Substitutions in a minibinder against deoxyribose-phosphate aldolase

The surface of deoxyribose-phosphate aldolase covered by this 66-residue minibinder was made largely of loops, with parts of neighbouring helices and strands. It offered several aspartates, histidine rings, exposed backbone and some nonpolar side chains.

Target sequence: MKLNRYLDHTLLKPEATEQQIDQVVREALENHFYSVMVNPYWVKHVHAQLAGSDVATACVIGFPLGANTTAIKVAEAKQAIADGVDELDMVINIGELKGDHYDAVQQDIESVVTVGHTADKVVKVIIETALLTDGEIVKASEIVADAHADFVKTSTGFSTRGASVHDISLMKGAVQDRIGVKASGGIHTRDEALAMIDAGATRLGVSASMAIIGK

Starting binder sequence: RRRLTYDQVRLAFFALPKPNRERFLARARAGEAGDDDVAEVEALLRERGIDVGPADLRRLRDRLRR

Computed backbone of the complex, before any changes:
Amino acid sequence: MKLNRYLDHTLLKPEATEQQIDQVVREALENHFYSVMVNPYWVKHVHAQLAGSDVATACVIGFPLGANTTAIKVAEAKQAIADGVDELDMVINIGELKGDHYDAVQQDIESVVTVGHTADKVVKVIIETALLTDGEIVKASEIVADAHADFVKTSTGFSTRGASVHDISLMKGAVQDRIGVKASGGIHTRDEALAMIDAGATRLGVSASMAIIGK
Amino acid sequence: RRRLTYDQVRLAFFALPKPNRERFLARARAGEAGDDDVAEVEALLRERGIDVGPADLRRLRDRLRR
Repeated sequence: MKLNRYLDHTLLKPEATEQQIDQVVREALENHFYSVMVNPYWVKHVHAQLAGSDVATACVIGFPLGANTTAIKVAEAKQAIADGVDELDMVINIGELKGDHYDAVQQDIESVVTVGHTADKVVKVIIETALLTDGEIVKASEIVADAHADFVKTSTGFSTRGASVHDISLMKGAVQDRIGVKASGGIHTRDEALAMIDAGATRLGVSASMAIIGK
Repeated sequence: RRRLTYDQVRLAFFALPKPNRERFLARARAGEAGDDDVAEVEALLRERGIDVGPADLRRLRDRLRR
């Protein structure tokens, strides 16, 4: 698979303007990136611009903190689906994971997965690896797979660090072939992108997509 | 050929090009996806180096029916 088709082409800055969103859409269409990844506000606009193409519309849910109530995450996912989203990237309740409240973490994920899968959408789950120990990364990844999400994903891009090869290796070891692994945050070069893929990632969340493909 | 879980079949299916995915989903929901539709998906996945058999793809189709 060509490198461009691993890329979720991302603009999640809170100050992003419509002009900047439109530029990201043009880049994704011209370079055949897998998706355009935006905040939910932009889903309807982006979906309309991508109509008829092979480029998916993606957004984030409960982002970046993961501390929204499950009911609000569900409502946000439902609205994004109504607006035409193809893929949803939710954030776990990190505090409940750290508190060892694993059933609560799993039920939160399952509620969003149910909404997404009923509508035949992809659901990815961000665990925010920068805030987790190695043991917590493994445990959170197992929970995500047990909840039947489509991907476990490293990072929001808003924490102290992004993805590492170490993170991807732990996540891939935990989920094996059950679900996909997405690396995100801090991936700026082709060599970094290839290293994440070699470690087991099958999707990359990146804003540096043009530099990664050598344009 | 080893049997795939439903989650694994879903993951593989979403590797298809978006127009092909959307066509298959619409036909499966309507109860209109036949053996030709399954064969097409299998062939497209094989082009991408993804080996999913017709029995697993029929299971996906059947679960999508509404």

At the start, the binder's first helix lay across target residues including H117, V122, H148, D150, F151 and I179, while its second helix reached the target's D54, D86 and D120. Every structure and binding outcome here came from prediction, and none was measured. Each mutant was made from the working design, the best one up to that point, and compared with it. Substitution positions always refer to the binder.

1. The substitution D to R at position 7, in the first helix, sent computed binding sharply down. The binder's D7 had rested against target H148 and formed a hydrogen bond with it, whereas the arginine mutant could not be placed reliably on the target. A much longer side chain of opposite charge may have fitted poorly here, with target R178 nearby. The working design kept D7.

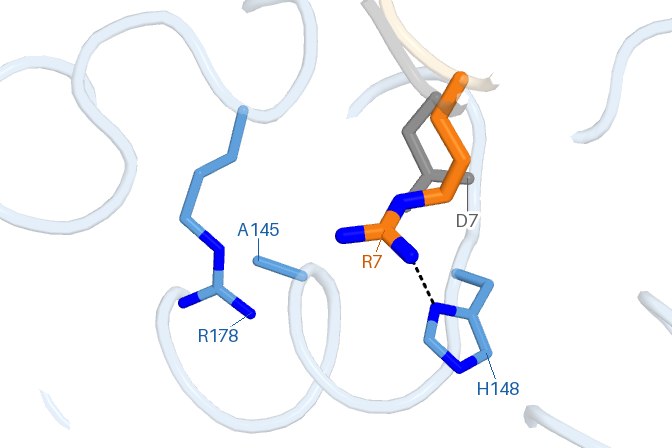
D to R at position 7, with the old side chain in gray, the new one in orange and target residues A145, H148 and R178 in blue. These views use one predicted model apiece and draw its polar contacts as dashes; only those that persist from model to model count as bonds in the text.

2. With L to F at position 25, in the second helix, the mutant underperformed in silico. Phenylalanine lay against target D120 just as leucine had, but elsewhere binder L11 lost contact with target G180, and binder K18 lost its packing and backbone hydrogen bond with target D54. The larger ring may have nudged the binder out of position. Leucine stayed.

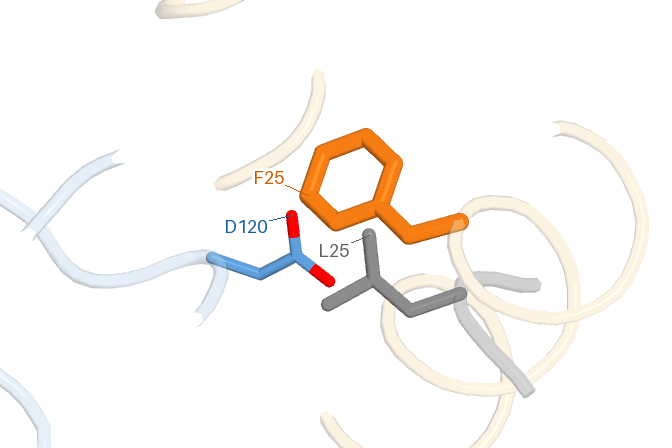
L to F at position 25, beside target D120.

3. A to S at position 15, in the first helix, was predicted to be helpful. Neither alanine nor serine made lasting contact with the target, so the contacts did not explain the gain. A serine hydroxyl can bond to nearby backbone at the end of a helix, though such a role here was only a possibility. S15 entered the working design.

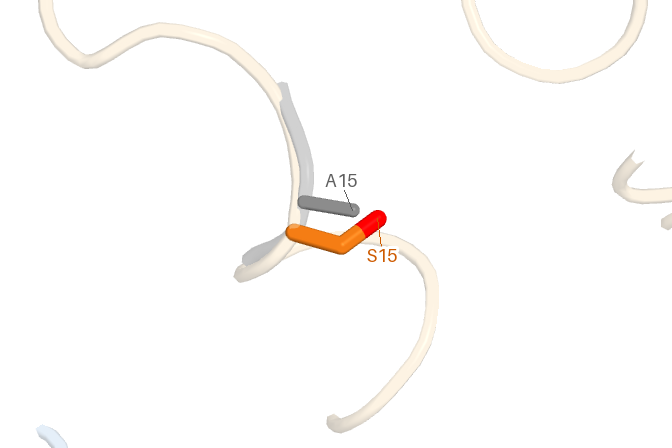
A to S at position 15, with no target residue near enough to be drawn.

4. A mutant combining R to F at position 10 and R to F at position 29 was predicted to bind far more weakly. In the first helix, R10 had formed a salt bridge with target D150 and hydrogen bonds with target H117 and the K121 backbone. In the second, R29 had paired with target D120. Phenylalanine's side chain supplies neither charge nor hydrogen bond donors, which plausibly explained why no dependable binding arrangement emerged. The two effects could not be separated, and both arginines were retained.

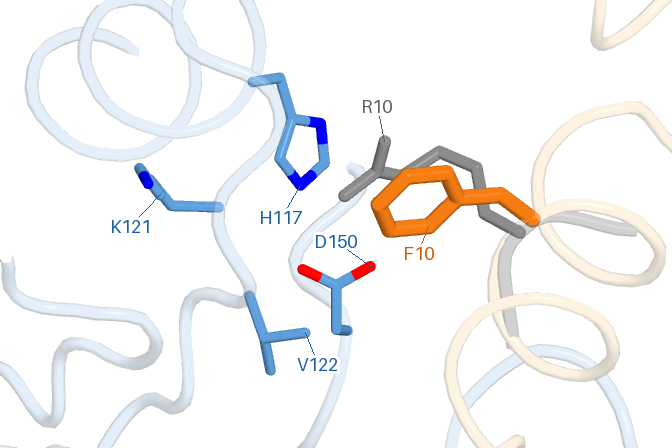
R to F at position 10, overlaid on the earlier design's pose, with target H117, K121, V122 and D150.

5. Computed binding fell steeply with L to H at position 11 and F to L at position 14, both in the first helix. L11 had nestled against target F151, I179 and G180. F14 had touched target D120 and V122 while its backbone bonded to target Y34. The mutant's placement was uncertain, but a more polar residue at 11 and a smaller one at 14 could each have weakened this largely nonpolar packing. Neither was kept.

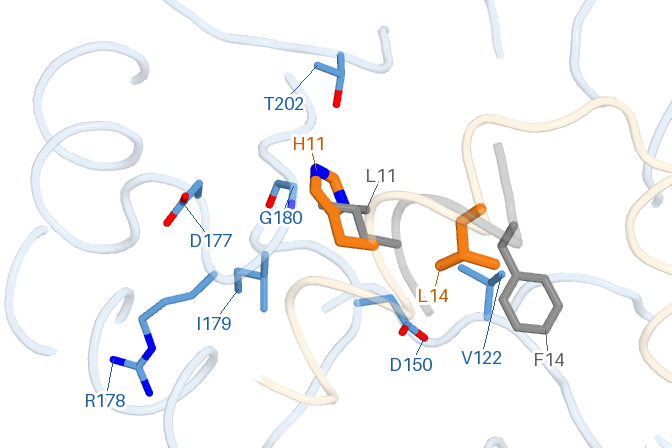
L to H at position 11 and F to L at position 14, with target residues including V122, D150, I179 and G180.

6. Together, D to A at position 7 and F to R at position 14 were predicted to be very harmful. Alanine could not reproduce the aspartate's hydrogen bond to target H148, and arginine put a charge where a ring had covered target V122. Either change might have been responsible, and there was no trustworthy model of the complex to inspect. The working design was unchanged.

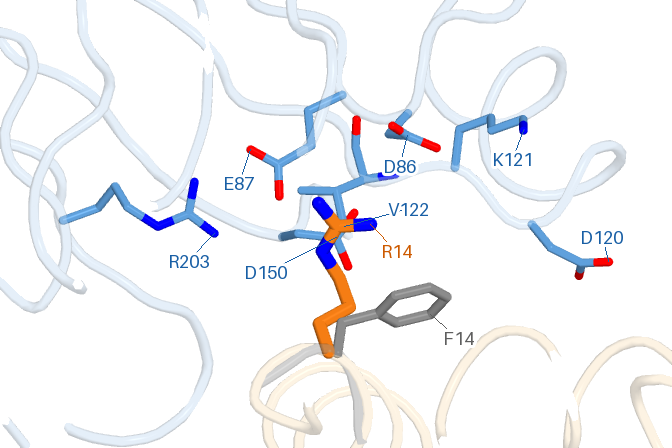
F to R at position 14, overlaid on the earlier design's pose, with target residues including D120, V122, D150 and R203.

7. On its own, D to S at position 7 underperformed in silico by a wide margin. Serine only grazed target H148 and R178, and the hydrogen bond to H148 was gone. Farther away, the backbone of binder K18 lost its bond to target D54. In this version of the binder, a short, neutral side chain apparently could not stand in for aspartate, and D7 remained.

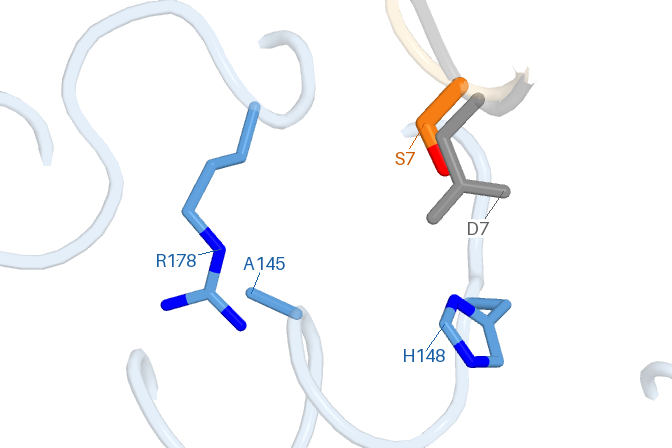
D to S at position 7, with target A145, H148 and R178.

8. The mutant carrying L to Y at position 25 was predicted to bind much more weakly. Leucine had sat against target D120, but with tyrosine the binder had no well-defined position. Taken with the phenylalanine in mutant 2, this suggested that the site had little room for an aromatic ring, even one bearing a hydroxyl that could in principle bond to aspartate. Tyrosine was discarded.

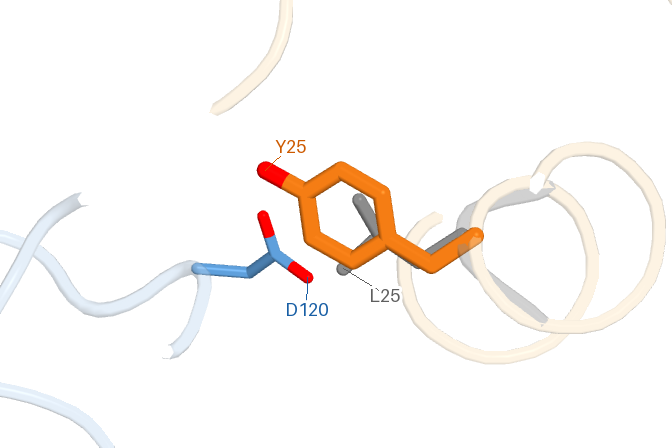
L to Y at position 25, beside target D120.

9. Computed binding went up with L to I at position 25 and L to M at position 64, the latter in the fourth helix. Both positions contacted target D120 before and after, and binder K18 gained a hydrogen bond to the backbone of target V55. Branched isoleucine and flexible methionine may have refined the fit around D120 without adding much bulk, although neither could be credited alone. Both joined S15 in the working design.

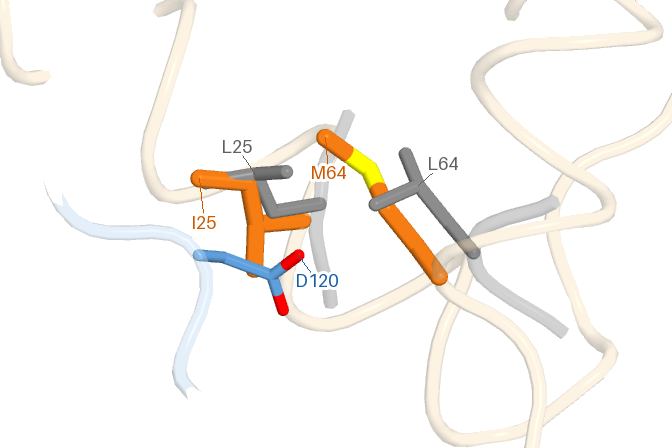
L to I at position 25 and L to M at position 64, with target D120.

10. K to L at position 18, in the second helix, was predicted to be harmful. Lysine had made a salt bridge with target D86, a hydrogen bond to the target's V55 backbone and, through its own backbone, another to target D54. Leucine lay against target D54, A56 and D86 but formed none of those bonds. Nonpolar contact seemed a poor exchange for a positive charge between two aspartates, and K18 stayed.

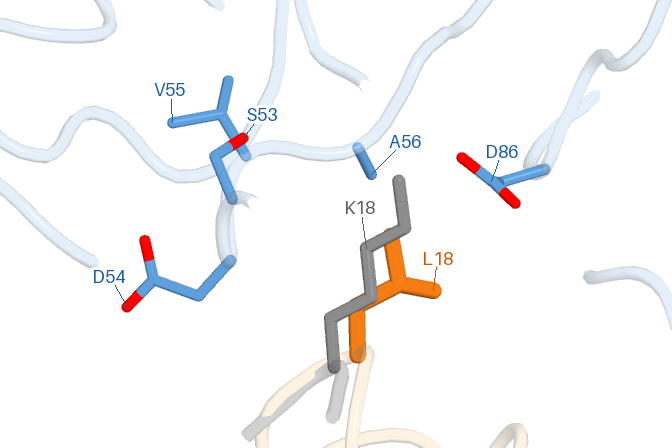
K to L at position 18, with target S53, D54, V55, A56 and D86.

11. E to Q at position 42 and P to L at position 54 left computed binding about where it was. These residues, in the binder's third and fourth helices, had no persistent contact with the target in either form. That probably explained why losing a charge and a proline mattered so little. The pair was not carried forward.

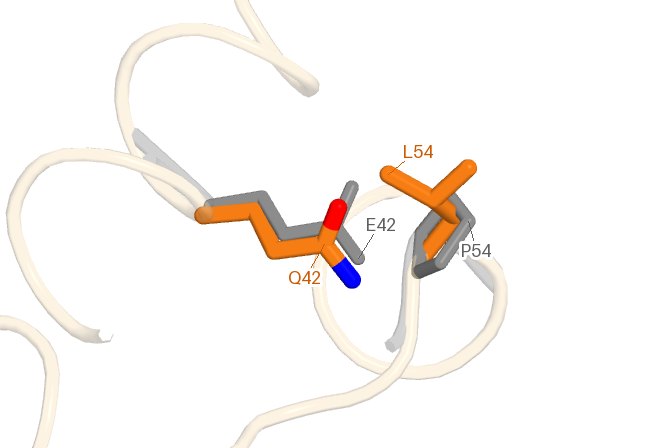
E to Q at position 42 and P to L at position 54, with no target residue close enough to show.

12. With R to Q at position 10 and F to M at position 14, the mutant greatly underperformed in silico. Glutamine can form hydrogen bonds but could not replace the salt bridge to target D150, and methionine is nonpolar but lacks the flat ring that had met target V122. No reliable complex was obtained. At least one site therefore seemed to need more than broadly similar chemistry, and R10 and F14 were kept.

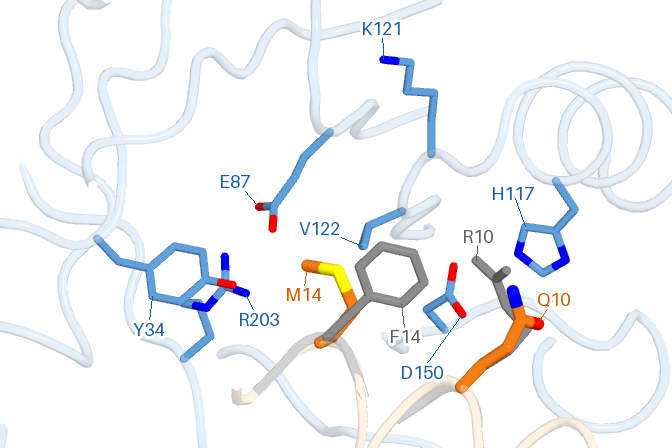
R to Q at position 10 and F to M at position 14, overlaid on the earlier design's pose, with target residues including Y34, H117, V122 and D150.

13. V to T at position 9 and P to N at position 19 were together predicted to be harmless, with no clear gain. Position 9, in the first helix, did not engage the target with either residue. At the start of the second helix, P19 had leaned on target D54, whereas asparagine only brushed target G52, S53 and D54. The proline's contact appeared dispensable, but the working design stayed as it was.

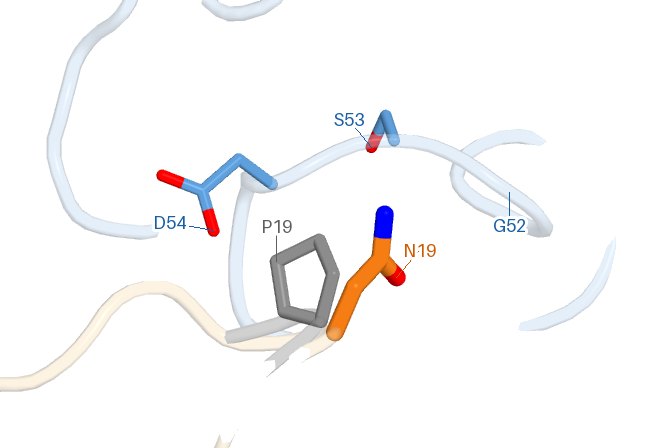
P to N at position 19, with target G52, S53 and D54.

14. Computed binding was essentially unchanged by D to S at position 7 combined with V to T at position 9. Serine again gave up the hydrogen bond to target H148, making only glancing contact with it and with target R178 and I179, while binder T9 made no regular contact. The contrast with mutant 7 might have reflected T9, or the I25 and M64 acquired since, and the contacts did not settle which. Neither substitution was adopted.

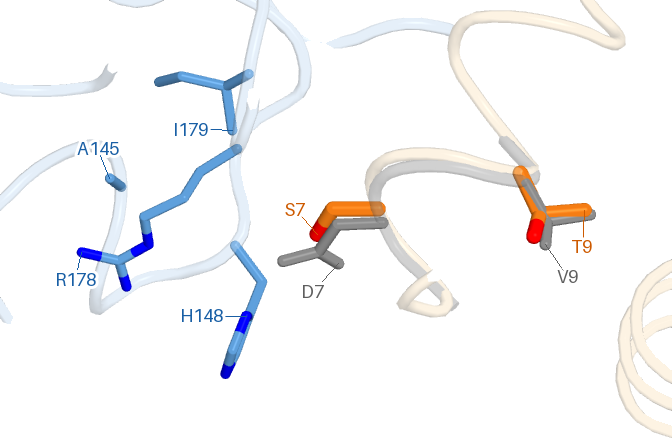
D to S at position 7 and V to T at position 9, with target A145, H148, R178 and I179.

15. A mutant with P to N at position 19 and N to E at position 20 was predicted to bind more tightly. N19 now settled against target S53 and D54, with a hydrogen bond between its backbone and that of S53. Binder P17 gained contact with target R5 and D54. Binder K18 exchanged its earlier hydrogen bonds to target D54 and V55 for a backbone-to-backbone bond with D54, and binder E22 no longer sat near the like charge of target D86. Unlike proline, asparagine has a backbone NH to donate, yet it had brought no gain in mutant 13. Position 20 made no sustained target contact before or after, so E20 may have helped indirectly, as glutamate often stabilizes the start of a helix. Both substitutions were carried forward.

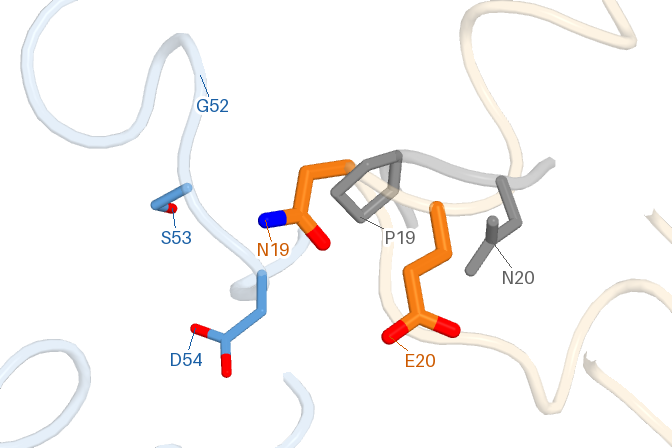
P to N at position 19 and N to E at position 20, with target G52, S53 and D54.

16. Q to N at position 8 and L to K at position 11, both in the first helix, drove computed binding far down. Q8 had bonded to the backbone of target D177, which the shorter asparagine scarcely reached. K11 bonded to that backbone and still touched target I179, but lost leucine's contacts with target F151 and G180 and brought its charge near target K172. Binder P17 also lost its contacts, and binder E22 again approached target D86. Lost packing and charge repulsion probably outweighed the new bonds. The pair was dropped.

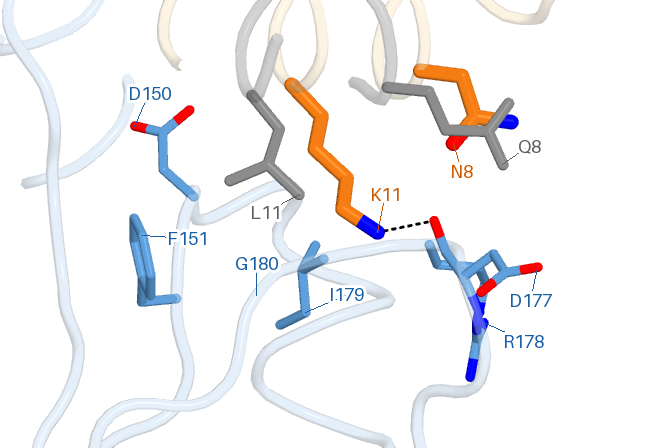
Q to N at position 8 and L to K at position 11, with target residues including F151, D177, I179 and G180.

17. R to Y at position 10 was predicted to be severely harmful. The binder could no longer be positioned with any certainty, and this time the loss traced to position 10 alone. Tyrosine is large and can form hydrogen bonds, but presumably could not match arginine in pairing with target D150 while bonding to target H117 and the K121 backbone. R10 was retained.

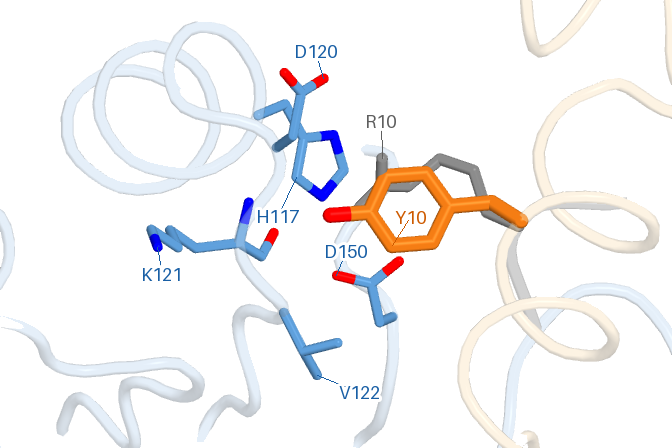
R to Y at position 10, overlaid on the earlier design's pose, with target H117, D120, K121, V122 and D150.

18. The mutant with N to A at position 19 and A to D at position 33 underperformed heavily in silico. A19 lost the backbone bond to target S53 and kept only a faint contact with target D54. Binder P17 left target R5 and D54, binder F14 left target D120, and binder E22 was again near target D86. Position 33, in a loop, had no stable target contact either way. This pointed toward position 19, although an indirect effect of D33 could not be excluded. Neither was kept.

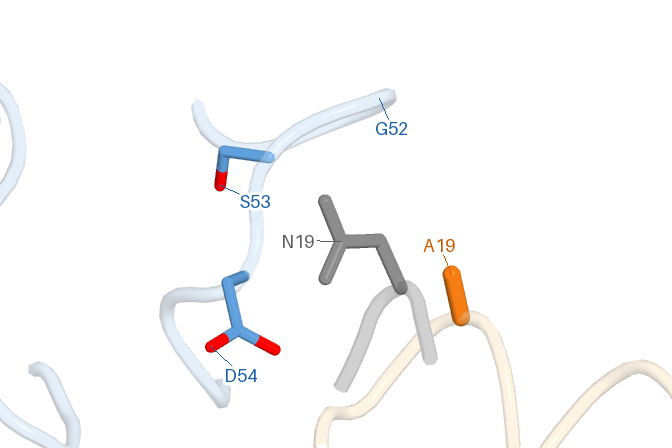
N to A at position 19, with target G52, S53 and D54.

The best design overall was mutant 15, which differed from the start by S15, N19, E20, I25 and M64. It far outperformed the starting binder in silico, and its interface was predicted with confidence.

Final binder sequence: RRRLTYDQVRLAFFSLPKNERERFIARARAGEAGDDDVAEVEALLRERGIDVGPADLRRLRDRMRR

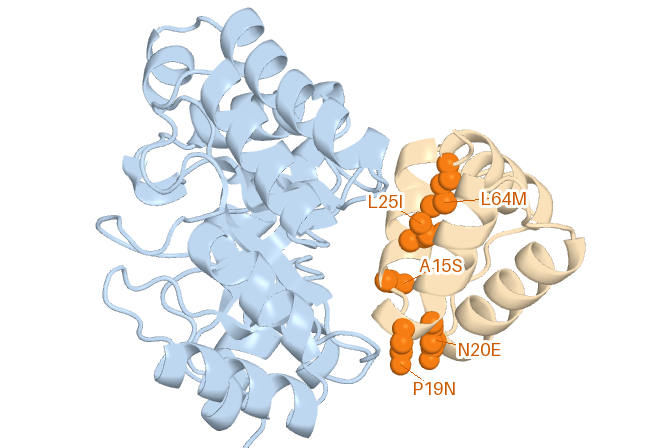
The whole final complex, with the target in pale blue, the binder in pale orange and the side chains that differ from the start as orange spheres.

On the binder's first helix, the predictions favored arginine at 10 to link target D150, H117 and K121, leucine at 11 against target F151 and I179, phenylalanine at 14 over target V122, and glutamine at 8 to reach the target's D177 backbone. Of these, only position 10 was tested alone. Aspartate at 7 was the safest partner for target H148, although serine was tolerated in one setting.

Along the second helix, they favored lysine at 18 for target D86 and the N19 and E20 pair, with N19 against the target's S53 and D54 loop. Around target D120, they favored medium-sized nonpolar side chains, isoleucine at 25 together with methionine at 64, alongside the retained salt bridge from binder R29. By the same predictions, the things to avoid were aromatic rings at 25, arginine at 7, loss of the positive charge at 10 or 18 and, on the evidence of paired substitutions, polar residues at 11 or removal of the ring at 14.